Fitting an antibody to the helices of a bacterial response regulator

A glutamate sits in the middle of this binding site, a charged side chain on a helix surrounded by isoleucines and valines. It belongs to our target, a response regulator from a bacterial two-component system. The binder is an antibody Fv, made of the variable domains of a heavy chain (HC) and a light chain (LC).

Target sequence: MLARILIVEDHPDSREILRIQIERLGYGVIEARSGEEAIEKALAQNPDLIIMDLRLPGINGIEATVVLKQSSNTSHIPVIAHSASREENCKAEALKAGMVEFLPKPTPPKVFAEVLQRHLGMSTEGQYRRAGGN

Starting binder: VH: EVQLVESGGGVVQPGGSLRLSCVASGFTVSDNGMNWVRQAPGKGLEWVAFVLPGFNSKYYAESVRGRFTISRDDSKNTVFLQMDSLRPEDTAIYYCAKLVFVFPGLKLRNYFDHWGQGTLVTVSS VL: QSALTQPASVSGSPGQSITISCTGTTSDVGRDFGVSWYQQHPGKAPKAIIFDDSKRPSGISNRFSGSKFGNTASLTISGLQAEDEADYYCAAAPKVFTWLFGGGTKVTVL

Every structure and binding outcome here comes from computational prediction, and none has been measured. Residues are numbered sequentially along each chain, not by an antibody scheme, and those without an HC or LC label belong to the target.

In the starting design, CDR-H2 covers Glu63 and Val66 and reaches across to Glu93, Lys96 and Ala97, with HC Tyr59 hydrogen bonding to Glu63. CDR-H3 lies over Leu43, Val67, Gln70 and Ser71, while CDR-L3 meets the loop residue Ile59. Each variant is built on, and compared with, the best design so far, which we call the template.

The first variant is HC Leu52→Trp, at a CDR-H2 leucine that rests against Glu63 and Val66. Checked in silico, it looks like a downgrade. No reliable bound pose emerges, so we can only infer that the indole is too bulky for the space leucine fills. The template is unchanged.

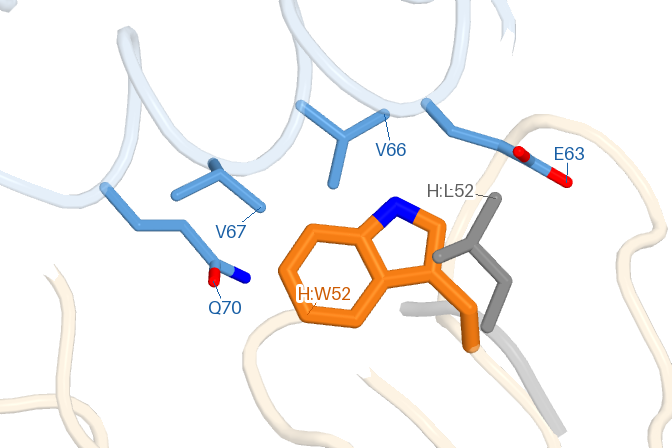
HC Leu52→Trp overlaid on the template's pose, with the old side chain gray, the new one orange, and target Glu63, Val66, Val67 and Gln70 blue. Only one of the repeated predictions is pictured each time, with dashes for its possible hydrogen bonds; the text follows the consensus of the predictions, so the two can differ.

Next, HC Leu108→Lys is paired with LC Phe97→Arg. The leucine, in CDR-H3, touches Val67, and the phenylalanine, in CDR-L3, covers Ile59, Glu63 and Val67. Following these mutations, the binder is predicted to hold the target less tightly, and neither is kept. The model cannot place the complex with confidence. Burying charges against Val67 probably costs more than nearby Glu63 could repay, though the two effects cannot be separated.

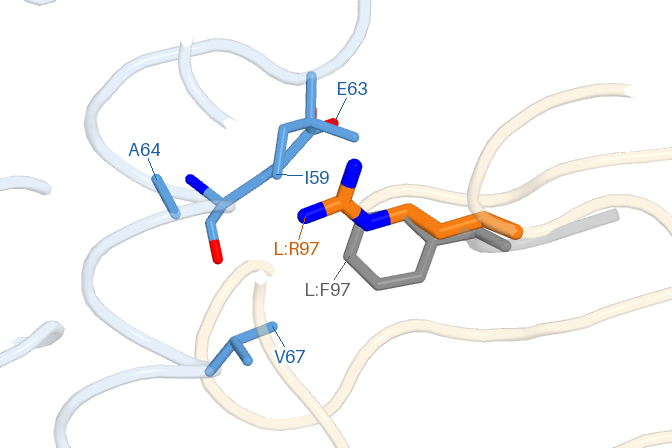
LC Phe97→Arg overlaid on the template's pose, beside target Ile59, Glu63, Ala64 and Val67.

HC Phe55→Val shrinks a CDR-H2 residue that spans Ile62, Val66, Glu93, Lys96 and Ala97. If this mutation is introduced, binding is expected to improve greatly. Valine keeps Val66, Lys96 and Ala97, and nearby HC Ser57 now lies against Glu63 and hydrogen bonds to it. The smaller side chain may let the loop settle more comfortably, even though the ring touches more of the target. This variant becomes the template.

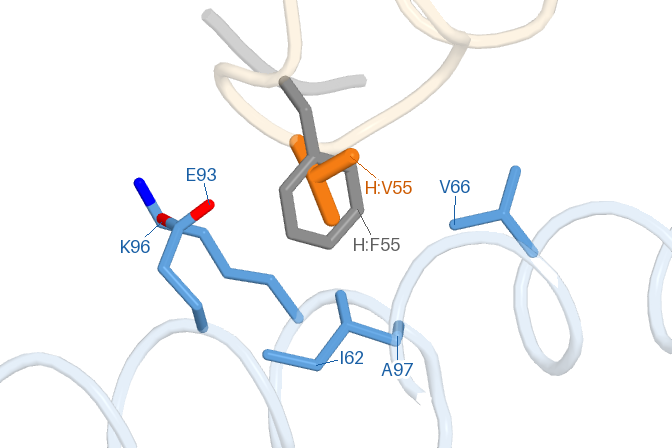
HC Phe55→Val among target Ile62, Val66, Glu93, Lys96 and Ala97.

HC Leu108→Phe puts a ring in place of a leucine that now contacts Ile39 and Val67. With this mutation, predicted affinity falls sharply, and the pose becomes uncertain. Both side chains are hydrophobic, so the likely problem is the size and flat shape of the ring. Leucine stays.

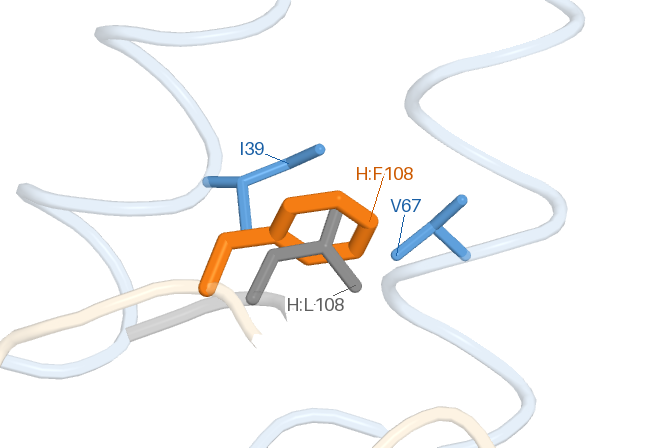
HC Leu108→Phe beside target Ile39 and Val67.

Another variant combines HC Leu106→Trp, at a CDR-H3 contact with Leu43, and LC Phe97→Tyr, at the ring over Ile59, Glu63 and Val67. In silico, the pair looks like a major downgrade and is set aside. There is no trustworthy pose to inspect. Both mutations add bulk, so crowding is plausible, but this variant cannot tell us which is responsible.

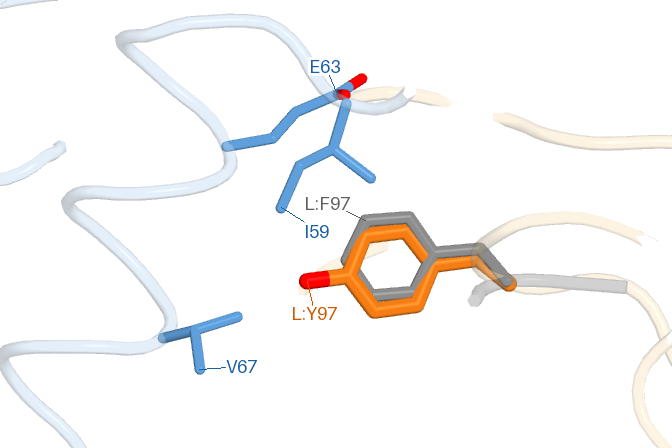
LC Phe97→Tyr overlaid on the template's pose, near target Ile59, Glu63 and Val67.

LC Ala93→Gln changes a CDR-L3 residue that has no consistent contact with the target. Following this mutation, the antibody is predicted to bind more tightly, and the glutamine joins the template. It makes no lasting contact either, so the interface does not explain the gain. Support for the neighboring loops is one possibility.

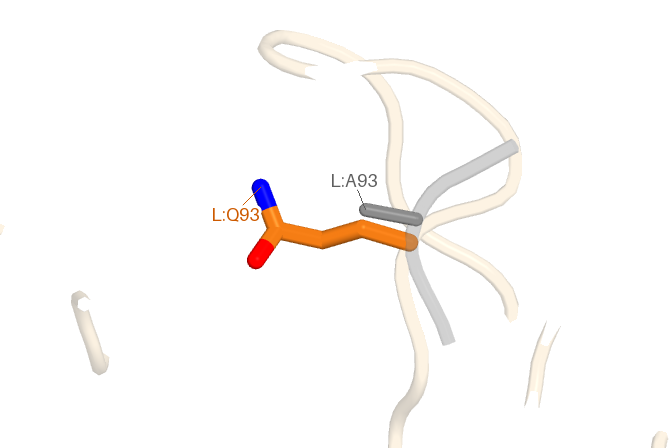
LC Ala93→Gln, with no target residue close enough to draw.

HC Asn110→Leu in CDR-H3 comes together with LC Phe33→Tyr in CDR-L1. Neither original residue steadily touches the target. If both are introduced, modelled binding improves, and both are carried forward. HC Leu110 stays clear of the target and LC Tyr33 only grazes Glu36, while HC Phe101 loses contact with Val67 and LC Phe97 with Glu63. These changes offer no clear explanation, and the credit belongs to the pair.

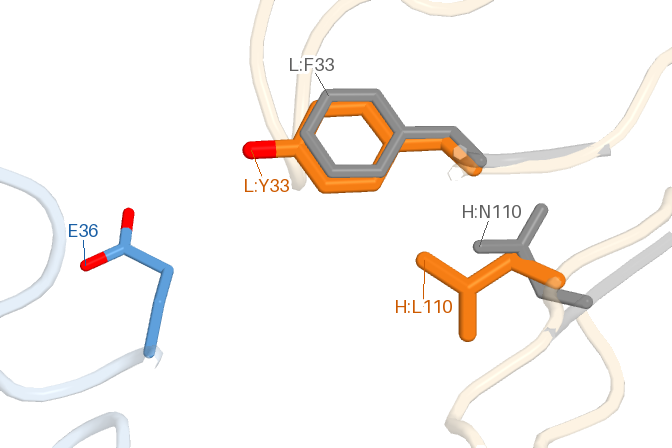
LC Phe33→Tyr and HC Asn110→Leu, shown with target Glu36.

HC Leu108→Arg returns to the leucine on Val67. With arginine there, computed affinity drops steeply, and the template keeps its leucine. No dependable pose is found, but a guanidinium group would presumably have to shed water to sit against valine. Together with the lysine and phenylalanine variants, this suggests a position suited to a nonpolar side chain of modest size.

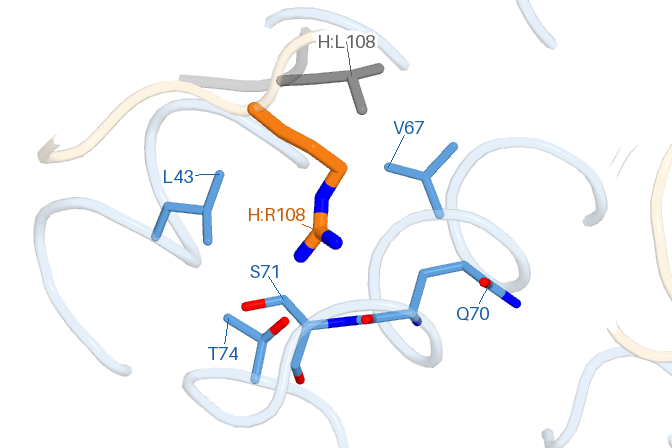
HC Leu108→Arg overlaid on the template's pose, near target Leu43, Val67, Gln70, Ser71 and Thr74.

HC Phe103→Tyr and HC Leu106→Trp enlarge two CDR-H3 residues at once. The phenylalanine lies across Leu43, Val67, Gln70 and Ser71, and the leucine touches Leu43. Checked computationally, the combination looks like a step down and is not kept. The tyrosine trades Gln70 for Ile39, the tryptophan spreads over Glu40, Leu43 and Ala44, and LC Tyr33 gains a hydrogen bond to Glu36. In CDR-H2, however, HC Ser57 loses its hydrogen bond to Glu63, as does the HC Asn56 backbone to Glu93. Extra bulk on one side may tilt the binder away from the other.

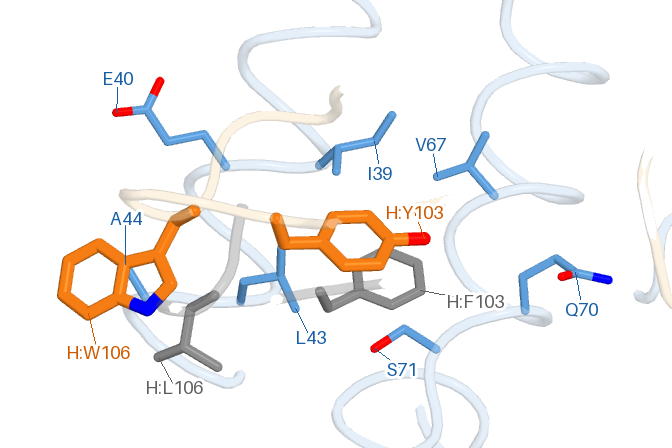
HC Phe103→Tyr and HC Leu106→Trp among target Ile39, Glu40, Leu43, Ala44, Val67, Gln70 and Ser71.

LC Phe97→Tyr now appears alone, at a ring whose contact in this template is Ile59. Following the mutation, the binder is expected to bind far less tightly. The tyrosine lies against Glu63 instead of Ile59, HC Ser57 loses its hold on Glu63, and HC Tyr59 no longer packs there. New contacts elsewhere, including HC Phe101 with Val67, apparently do not compensate. The hydroxyl may draw the ring off its hydrophobic partner and unsettle the residues around the glutamate. Phenylalanine stays.

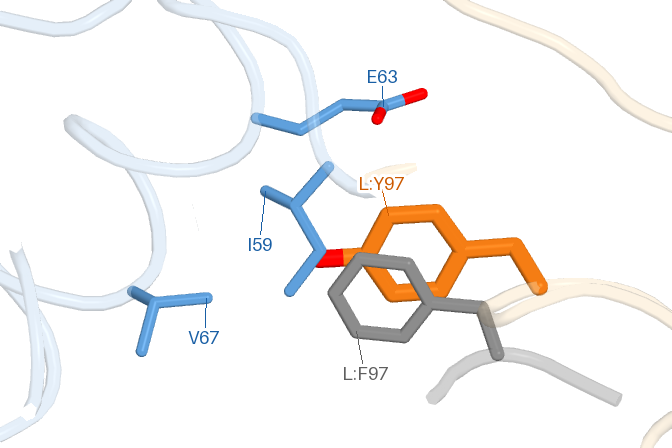
LC Phe97→Tyr beside target Ile59, Glu63 and Val67.

HC Asp31→Gln removes a charge from a CDR-H1 residue that just brushes Gln70. If it is introduced, predicted binding stays about the same, so the template does not change. Glutamine makes the same glancing contact, which suggests that the charge matters little at this edge of the interface.

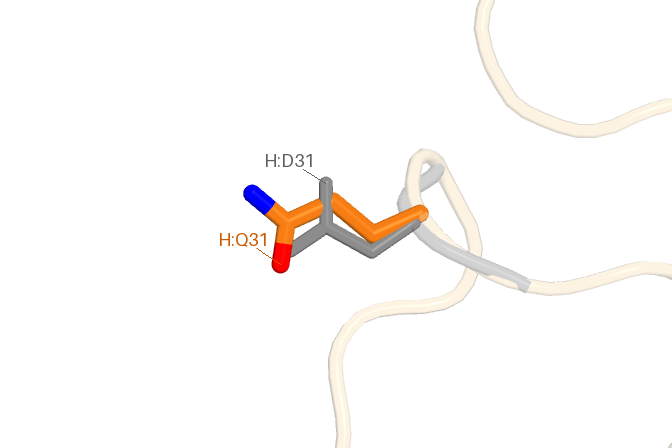
HC Asp31→Gln, with no target residue near enough to show.

HC Val55→His replaces the valine now nestled among Ile62, Val66, Lys96 and Ala97. With histidine, modelled affinity falls, and valine is retained. The imidazole hydrogen bonds to both the side chain and backbone of Glu93 but gives up Val66. Meanwhile, the HC Asn56 backbone loses its bond to Glu93 and HC Ser57 loses Glu63. HC Ser57 also lacks that contact when phenylalanine occupies this position, so a ring here seems to keep the loop from seating fully.

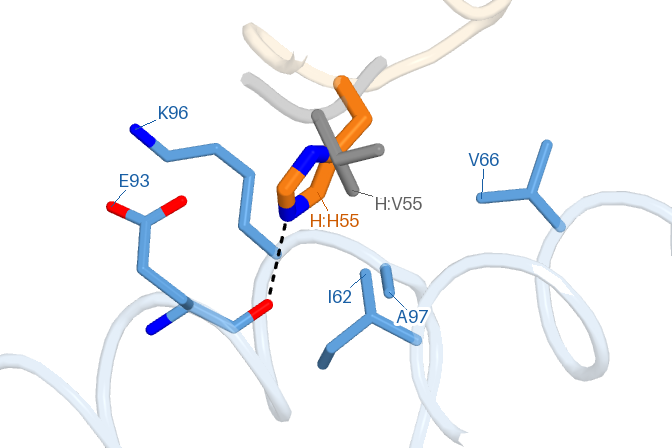
HC Val55→His among target Ile62, Val66, Glu93, Lys96 and Ala97.

HC Phe103→Gln swaps the ring over Leu43, Val67, Gln70 and Ser71 for a polar amide. In silico, it looks like a large downgrade and is dropped. Glutamine still touches Leu43 and forms hydrogen bonds to Ser71 and Asn73, but it leaves Val67 and Gln70, and HC Leu106 comes off Leu43. Bonds that water could equally supply are probably a poor exchange for buried hydrophobic surface.

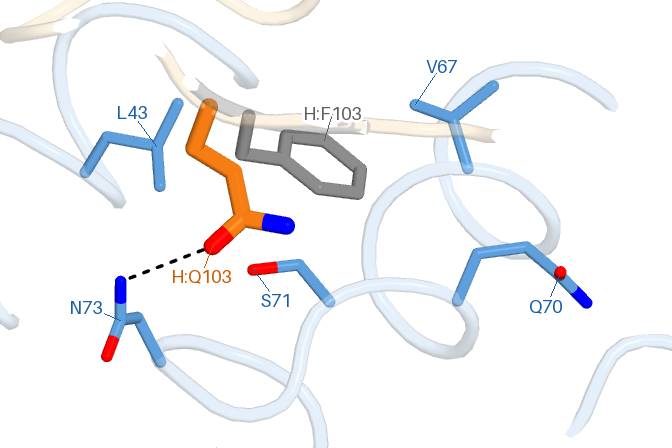
HC Phe103→Gln near target Leu43, Val67, Gln70, Ser71 and Asn73.

HC Phe103→Leu puts a smaller hydrophobic side chain on that same patch. Following this mutation, the binder is predicted to bind much more weakly, so phenylalanine remains. Leucine reaches only Leu43, and HC Ser57 and HC Tyr59 both lose their packing against Glu63. Hydrophobicity alone seems insufficient here, likely because it takes a broad ring to bridge from Leu43 to Ser71.

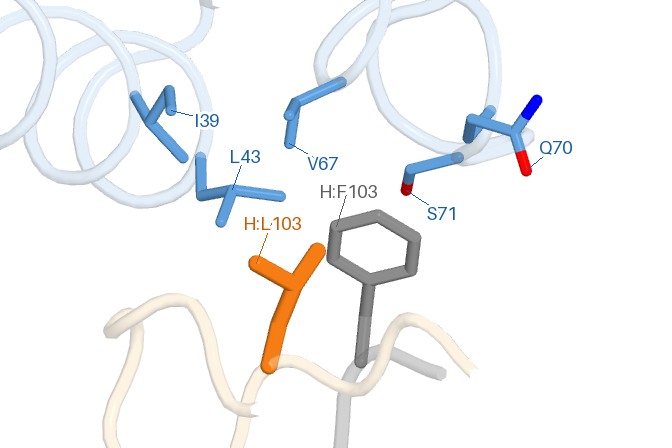
HC Phe103→Leu near target Ile39, Leu43, Val67, Gln70 and Ser71.

HC Pro53→Asp alters the CDR-H2 proline that sits on Val66. If aspartate is introduced, binding is expected to weaken greatly, and the template keeps proline. The aspartate hardly reaches Val66, and HC Val55 loses Val66, Lys96 and Ala97. Lys96 instead forms a salt bridge with HC Asp74, close to the like charge of HC Arg72. Proline probably supplies both a nonpolar contact and the backbone rigidity that positions its neighbors.

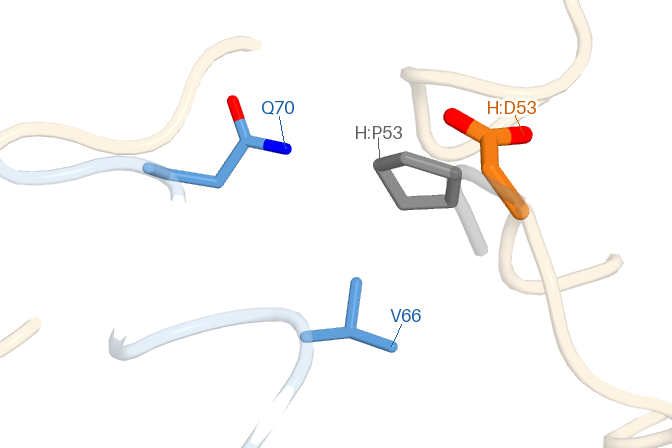
HC Pro53→Asp beside target Val66 and Gln70.

HC Asp31→Tyr places an aromatic ring where aspartate skims Gln70. With this mutation, predicted affinity falls, and aspartate stays. The new residue's backbone hydrogen bonds to Gln70, so the contacts do not account for the loss. Since glutamine is tolerated, the ring's bulk is a likelier cause than the missing charge.

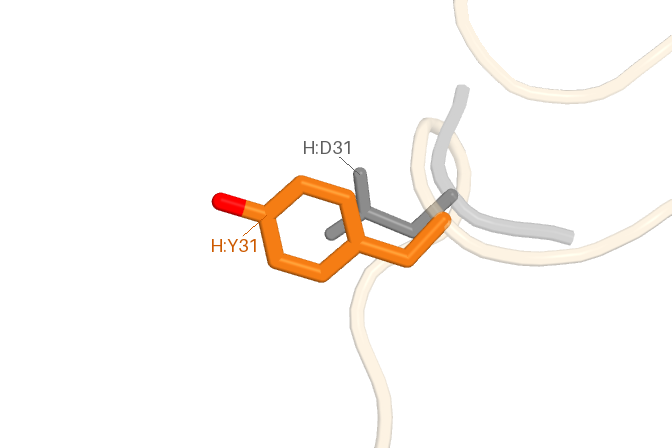
HC Asp31→Tyr, with no target residue close enough to draw.

The best design overall carries HC Phe55→Val, HC Asn110→Leu, LC Phe33→Tyr and LC Ala93→Gln. It is predicted to bind far better than the starting design, and its interface is modelled with confidence.

Final binder: VH: EVQLVESGGGVVQPGGSLRLSCVASGFTVSDNGMNWVRQAPGKGLEWVAFVLPGVNSKYYAESVRGRFTISRDDSKNTVFLQMDSLRPEDTAIYYCAKLVFVFPGLKLRLYFDHWGQGTLVTVSS VL: QSALTQPASVSGSPGQSITISCTGTTSDVGRDYGVSWYQQHPGKAPKAIIFDDSKRPSGISNRFSGSKFGNTASLTISGLQAEDEADYYCAAQPKVFTWLFGGGTKVTVL

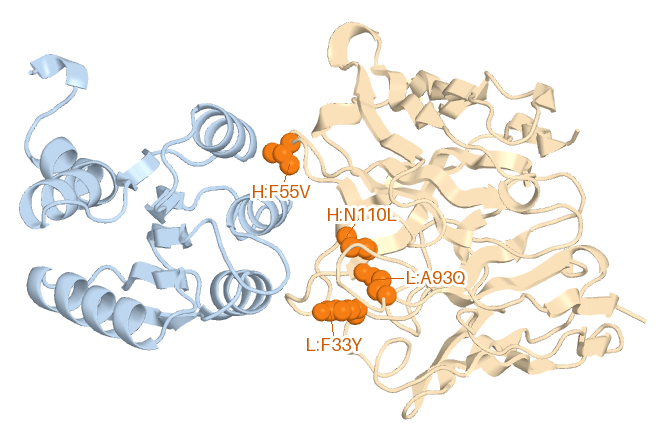
The whole final complex, with the target pale blue, the binder pale orange, and side chains that differ from the start as orange spheres.

For this target, the predictions favor closely fitted hydrophobic side chains around a well-partnered Glu63. In CDR-H2, that means HC Leu52 and a rigid HC Pro53 on Val66, a small nonpolar HC Val55 between the helices, and hydroxyls from HC Ser57 and HC Tyr59 bonding to the glutamate. In CDR-H3, they favor the broad ring of HC Phe103 across Leu43 and Val67, with aliphatic HC Leu106 and HC Leu108 alongside. Ile59 is best served by the plain phenyl ring of LC Phe97. Residues with little or no target contact are worth varying too, as LC Gln93 and the pairing of HC Leu110 with LC Tyr33 suggest.

The predictions argue against charges facing Val66 or Val67, rings at HC positions 52, 55 and 108, and a hydroxyl on LC Phe97. They also warn against judging a mutation by its new hydrogen bonds: on this surface, variants that gain one while losing hydrophobic packing and loosening their grip on Glu63 are expected to bind less well.